# Nanobody substitutions at a helix and loop of an OmpA-like domain

A surface that mixes exposed hydrophobic groups with charged side chains poses a chemical problem: a binder must cover the former without burying the latter unpaired. The site studied here, on an OmpA-like domain-containing protein from Gammaproteobacteria, is of this kind. It consists mainly of a helix bearing aromatic, acidic and basic residues, with a tryptophan-containing loop alongside.

Target sequence: MNSFHGVLEEIRIEGHTSSIWVGASEEDAYFFNMKLSQDRTNAVLTYVHFTEDDSDMRKWIRKNVAAAGYSSSRLILTKDGLEDRERSRRVDFKVVTNAETQIRKILTE

Starting nanobody (VHH) sequence: QVQLQESGGGLVQAGGSLRLSCAASGSILDSDMITWYRQAPGKQREWVATMITPTTIRYASSVEGRFTLSRDNAKNTVYLQMNSLKPEDTAVYYCNLHRLFDEYWGQGTQVTVSS

Here is the predicted structure of the unmutated complex.
């Protein structure tokens, strides 16, 4: 029975924003939103960790869960190709796997 | 819940100085992003400056070199020092604080610069 742990590389908490910071330049807006997205994902990871009562699960979270801010680098677009600001502002959980590494192991054995 | 109160506005002659204060009802965290905006009659709200961290501050080009943003953690207060004031600086000035998913606004303070 293959376990999920044998394929999992990380769970990533991703913070995303719109491209807008009212009145700021494009460059300033990007870095204001970068800090915001990073602070949000750090807060989410902290919350997830400390609401867990089981010490083994807390240890697993520290080993396997990462937090990353993306600012506005991954916008969601409308059908017309314009920025969907509401949907771009989000926090996602992504499961990252090492499927390529596992395939390579099979091929060399 | 953070409440913000601006003060220090008033009437000043061109070339003069004012210092605006933004007092918070509780501690201002190092991770809080603090912004000043201004709004003149009939115009859209204009970004003035943002304190991203206690040591990293960005200014709008229209005020850079004339305005200085600072904070006093012991008083839970942020200051906007405004020097070399011009009539076009006339506006209601608003303090804003971003804390994670929350955004807080003050009521504003009027600055009027006479020519």
């Amino acid at each position: 029975m293959n376990s999920f742990h044998g394929v999992l590389e990380e769970i990533r908490i991703e913070g995303h924003t719109s491209s807008i910071w009212v009145g700021a330049s494009e460059e300033d807006a990007y870095f204001f939103n970068m800090k915001l997205s990073q602070d949000r994902t750090n807060a989410v990871l902290t919350y997830v960790h400390f609401t867990e009562d089981d010490s083994d699960m807390r240890k697993w979270i520290r080993k396997n869960v990462a937090a990353a801010g993306y600012s506005s680098s991954r916008l969601i677009l409308t059908k017309d190709g314009l920025e969907d600001r509401e949907r771009s502002r989000r926090v996602d959980f992504k499961v990252v796997t090492n499927a390529e590494t596992q395939i390579r192991k099979i091929l060399t054995e | 819940q953070v409440q913000l109160q601006e003060s220090g506005g008033g009437l000043v002659q061109a070339g003069g100085s004012l210092r605006l204060s933004c007092a918070a009802s509780g501690s201002i965290l190092d991770s809080d992003m603090i912004t000043w905006y201004r709004q003149a009659p009939g115009k859209q709200r204009e970004w003035v400056a943002t304190m991203i961290t206690p040591t990293t501050i960005r200014y709008a080009s229209s005020v850079e070199g004339r305005f200085t943003l600072s904070r006093d953690n012991a008083k839970n207060t942020v200051y906007l020092q405004m020097n070399s004031l011009k009539p076009e600086d006339t506006a209601v000035y608003y303090c804003n604080l971003h804390r994670l998913f929350d955004e807080y606004w003050g009521q504003g303070t009027q600055v009027t610069v006479s020519s």

Residues are numbered sequentially along each chain, not by an antibody scheme. All structures and effects described here came from computation, and none was measured experimentally. At each step a script made one or more substitutions in the incumbent, the best design so far, and the variant was compared with it.

## The three CDRs along the helix

The first step was T55D, at a binder CDR2 position with no consistent target contact. The substitution was predicted to be neutral and was not kept. D55 also stayed clear of the target, which probably explains why the added charge mattered little. Elsewhere, binder H98 picked up a contact with target L36.

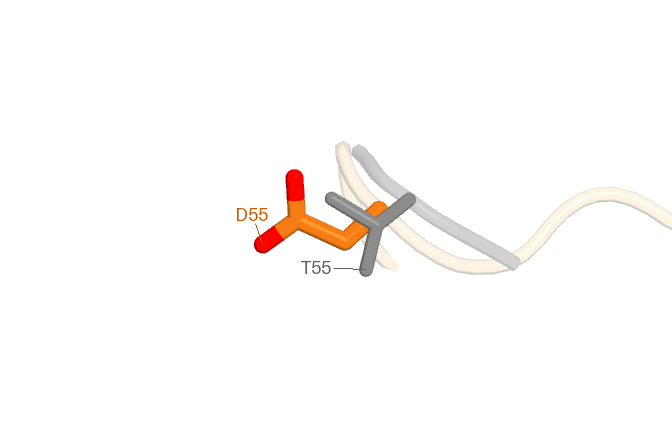
T55D, with no target residue near enough to draw; close-ups show the old side chain in gray, the new one in orange and target residues in blue. Only one of the repeated predictions is pictured each time, with dashes for its possible hydrogen bonds; the description keeps to bonds found in a majority of the models.

Step 2 combined S31Y/L100E/F101D. In CDR1, S31 had a backbone hydrogen bond with target K35. In CDR3, L100 lay against target D39 and A43 and had a backbone hydrogen bond with R40, while F101 rested on target R40 and V91. The variant was a poorer predicted binder and could not be placed reliably on the target. Replacing hydrophobic side chains with carboxylates near target D39 may have been costly, but the three effects could not be separated.

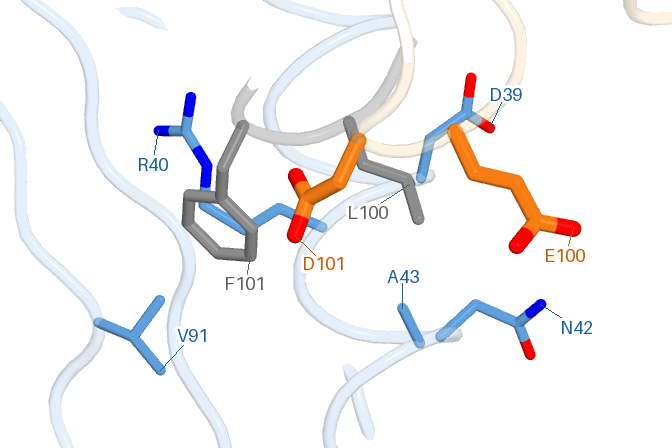
L100E and F101D, shown with target D39, R40, N42, A43 and V91.

In step 3, M33N altered a CDR1 methionine nestled among target W21, F32 and K35. Computed binding went down, and the binding geometry became uncertain. Methionine can mould itself to aromatic rings and the aliphatic stem of a lysine, whereas the shorter, polar asparagine probably filled this space poorly.

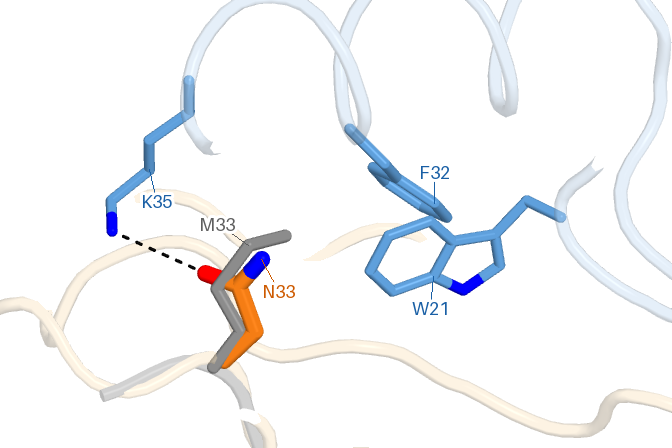
M33N beside target W21, F32 and K35.

Step 4 introduced T53D/H98R/F101D. Binder T53, in CDR2, had touched target K35; H98, in CDR3, had touched target W21; and F101 had covered target R40 and V91. Predicted binding was weaker, with no dependable model of the complex. Aspartates near lysine and arginine might seem complementary, but any attraction apparently failed to repay the cost of placing three charges at packing positions.

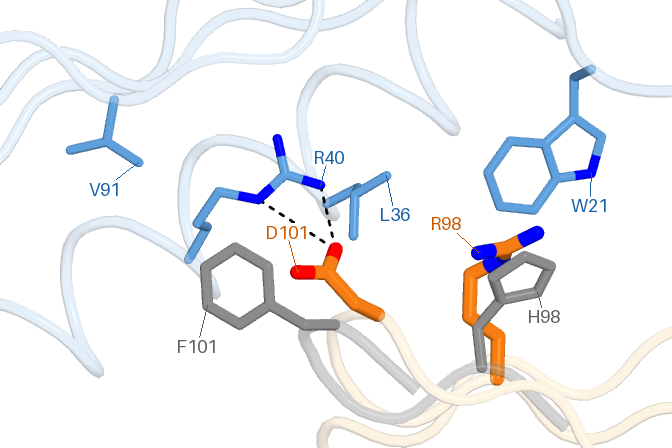
F101D and H98R, shown with target W21, L36, R40 and V91.

Step 5, M33Q/H98I/F101D, replaced the binder's M33 and H98, both in contact with target W21, along with F101 over target R40 and V91. The combination was predicted to be strongly deleterious and yielded no trustworthy arrangement of the chains. Making both positions 33 and 101 polar may have weakened separate hydrophobic patches at once. The contribution of H98I could not be judged in this company.

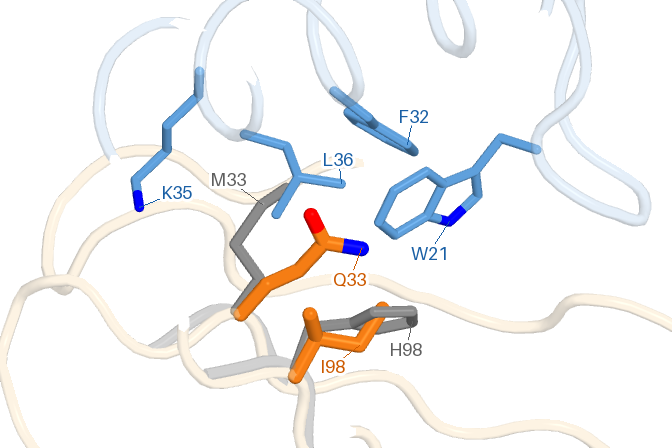
M33Q and H98I overlaid on the incumbent's pose, with target W21, F32, K35 and L36.

Step 6 tested M33K at the binder position enclosed by target W21, F32 and K35. This variant was predicted to bind more weakly, and its position on the target was ill defined. Lysine roughly matches methionine in length but would bring a positive charge close to target K35. Together with the asparagine and glutamine variants, this suggested that the pocket needs nonpolar character as well as reach. The starting design remained the incumbent.

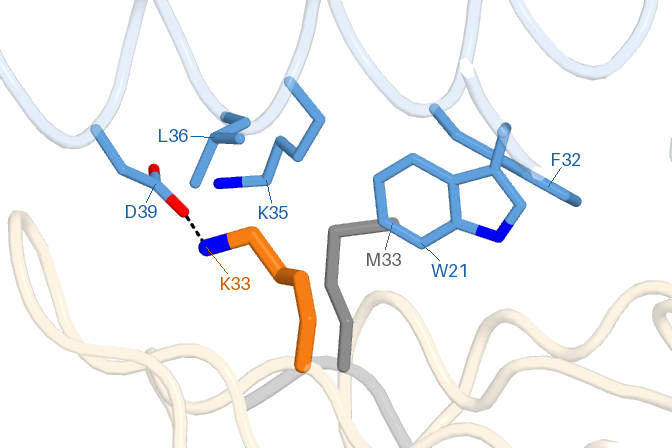
M33K among target W21, F32, K35, L36 and D39.

## The tip of CDR3

In step 7, L100H replaced the binder leucine that lay against target D39 and A43. Computed binding was essentially unchanged, and the substitution was not retained. H100 preserved those contacts and the backbone hydrogen bond with target R40, and added hydrogen bonding to D39. Binder H98 gained contact with target L36, while binder T53 lost contact with target K35. Position 100 thus appeared to tolerate a polar residue, although the added hydrogen bonding brought no net gain.

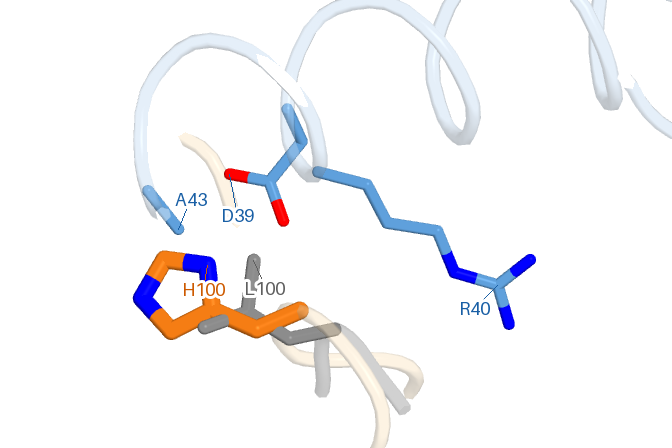
L100H with target D39, R40 and A43.

Step 8 made F101D alone, removing the binder ring that covered target R40 and V91. It was predicted to be deleterious, and no reliable complex emerged. An arginine offers a flat guanidinium group and an aliphatic stem as well as a charge, and a ring probably used these surfaces better than a small carboxylate could. This substitution may therefore have contributed to the losses in steps 2, 4 and 5.

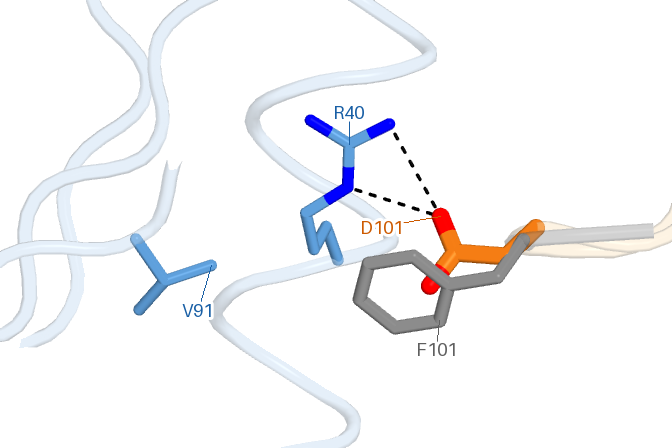
F101D next to target R40 and V91.

Step 9, F101I, put an aliphatic side chain in place of the same ring over target R40 and V91. The result was a poorer predicted binder whose docking was uncertain. Hydrophobicity alone seemed insufficient here, since the shorter, β-branched isoleucine lacks the reach and broad face of an aromatic residue.

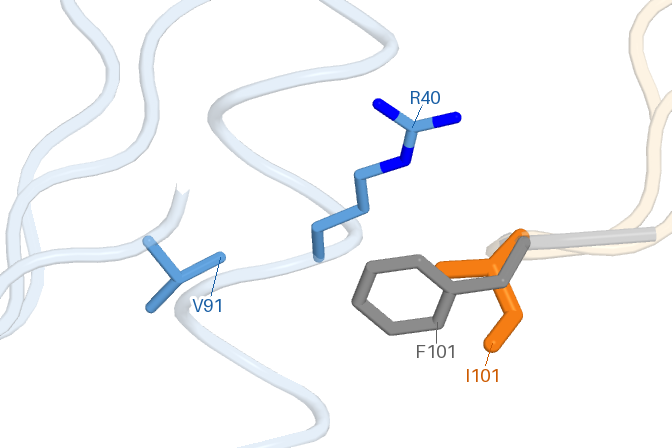
F101I overlaid on the incumbent's pose, with target R40 and V91.

## The aromatic patch and the adjoining helix

In step 10, T50F enlarged a CDR2 residue that sat against target F32. Predicted binding was weaker, and the variant could not be docked with confidence. Target F32 was already surrounded by binder M33, W47, I52 and R58, so there may have been no room for another ring.

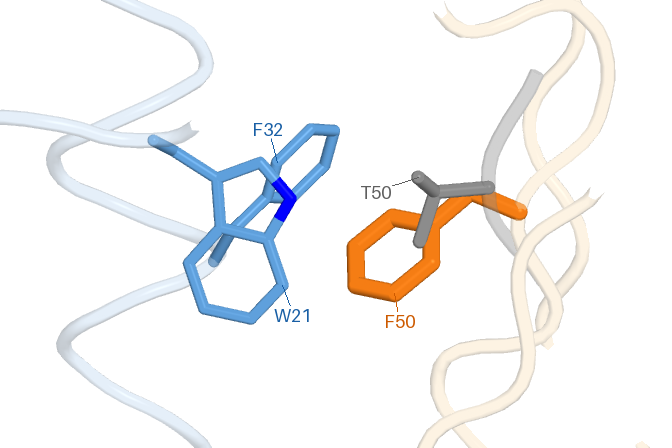
T50F near target W21 and F32.

Step 11 combined S31N/L100A/F101W. Binder S31 had a backbone hydrogen bond with target K35, L100 had contacted target D39, R40 and A43, and F101 had rested on target R40 and V91. The variant was predicted to bind more tightly and became the incumbent. N31 kept the backbone interaction and added hydrogen bonds to target K35 and D39. A100 gave up target A43 but lay against D39 and R40, retaining the backbone hydrogen bond with R40. W101 covered target R40 and V91, extended to V44 and hydrogen-bonded to the backbone of R40.

The amide of asparagine suits neighbouring charges of opposite sign because it both donates and accepts hydrogen bonds. Tryptophan supplies a larger aromatic face together with an NH donor. Both plausibly helped, but none of the three substitutions was tested alone.

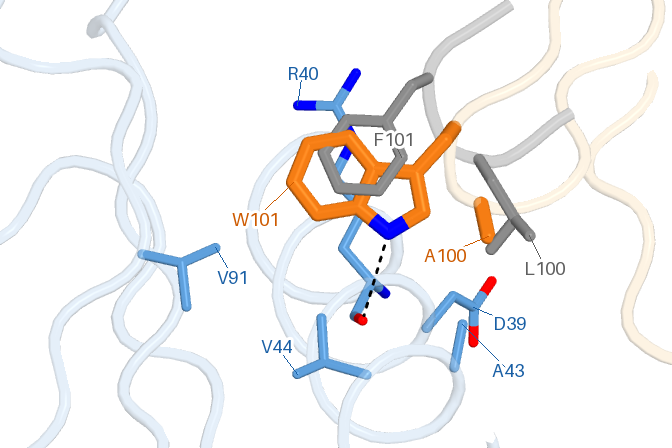
L100A and F101W with target D39, R40, A43, V44 and V91.

Step 12 applied H98I to the new incumbent, replacing the binder histidine against target W21. Computed binding went up, and the substitution was carried forward. I98 touched the same tryptophan, so the contacts alone did not explain the gain. A fully nonpolar side chain may be easier to bury against the indole than a polar imidazole. The loss in step 5 therefore probably arose from the accompanying substitutions, although the background also differed.

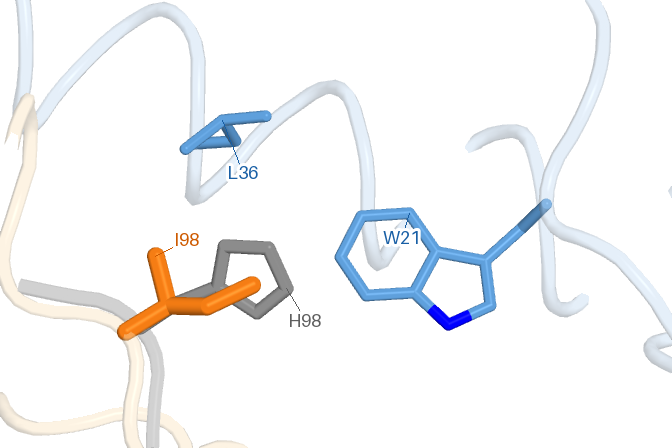
H98I beside target W21 and L36.

## CDR2 and the edge of the interface

Step 13 tried T55D in this background, where binder T55 still had no persistent target contact. It was predicted to be neutral and was set aside. The aspartate likewise found no partner, consistent with a position outside the interface.

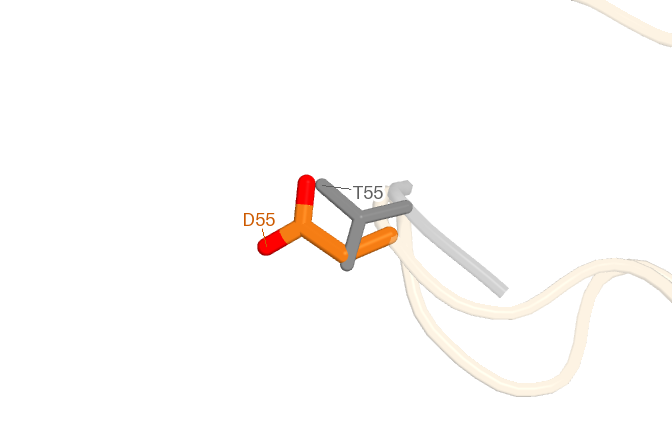
T55D, with no target residue close enough to be shown.

In step 14, I52L changed the branching of a binder side chain touching target F32 and K35. Predicted binding stayed about the same, so isoleucine was kept. L52 contacted the same residues, suggesting that the two isomers covered this surface about equally well.

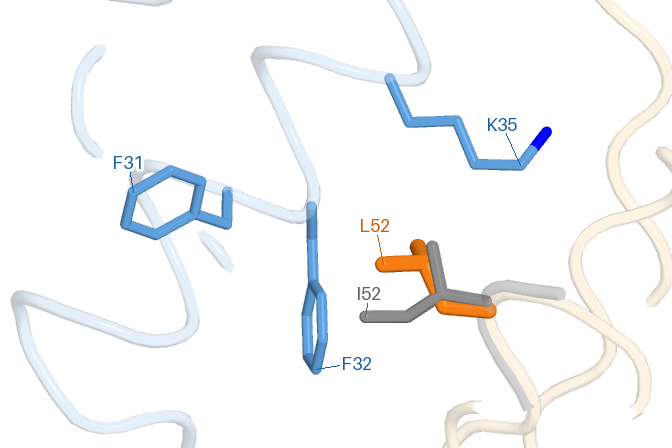
I52L with target F31, F32 and K35.

Step 15, I52P, placed a cyclic residue at this same binder position against target F32 and K35. The substitution was predicted to be beneficial and entered the incumbent. P52 still lay against target F32, while the packing on K35 gave way to a backbone hydrogen bond. Nearby, binder T50 gained a hydrogen bond to target W21. Proline is compact and restricts the backbone, so it may have settled CDR2 into a shape favoring these interactions, which leucine had not done.

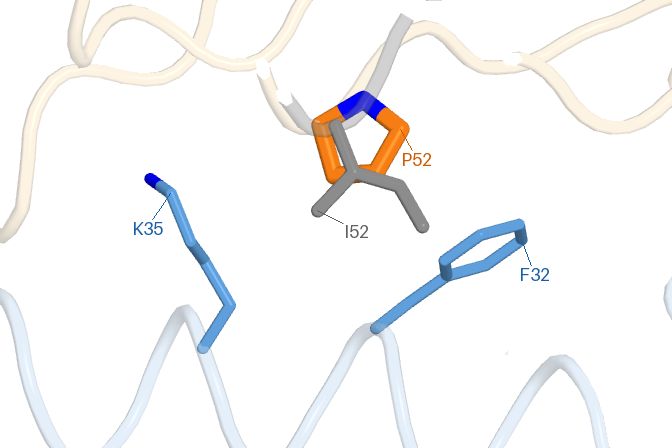
I52P beside target F32 and K35.

Step 16 made T55D alongside the new proline, with binder T55 still out of steady contact with the target. Computed binding again changed little, and the incumbent stood. D55 made no lasting contact either, so the position appeared indifferent to this charge in every background tested.

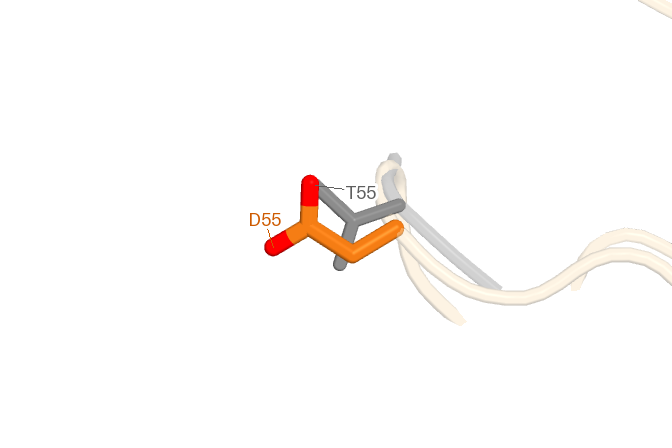
T55D, with no target residue within drawing range.

## The interface as a whole

The best design carried S31N/I52P/H98I/L100A/F101W and was a far better predicted binder than the starting nanobody, although its interface was modelled with only moderate confidence.

Final sequence: QVQLQESGGGLVQAGGSLRLSCAASGSILDNDMITWYRQAPGKQREWVATMPTPTTIRYASSVEGRFTLSRDNAKNTVYLQMNSLKPEDTAVYYCNLIRAWDEYWGQGTQVTVSS

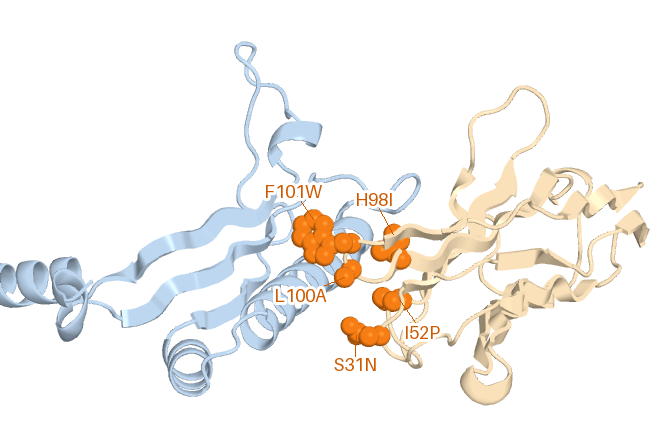
The whole final complex, with the target in pale blue, the binder in pale orange and side chains that differ from the start as orange spheres.

The predictions favored nonpolar cover for the target's W21 and F32, supplied by methionine at binder position 33, isoleucine at 98 and a compact proline at 52, with threonine at 50 hydrogen-bonding to W21. Over target R40, V44 and V91, they favored a large aromatic residue at binder position 101. Tryptophan there, alanine at 100 and an asparagine at 31 bridging target K35 and D39 were supported as a set. Binder W47 lay against target G23, A24 and F32, and binder R58 formed a salt bridge with target D28, but neither was varied.

The predictions argued against polar or charged residues at binder position 33, a bulky ring at 50, and aspartate or isoleucine at 101. Position 100 seemed more permissive, and aspartate at 55 made no appreciable difference. Overall, the models favored meeting the target's K35, D39 and R40 with close packing and neutral hydrogen-bonding groups, and gave no support for trading hydrophobic contacts for added charge.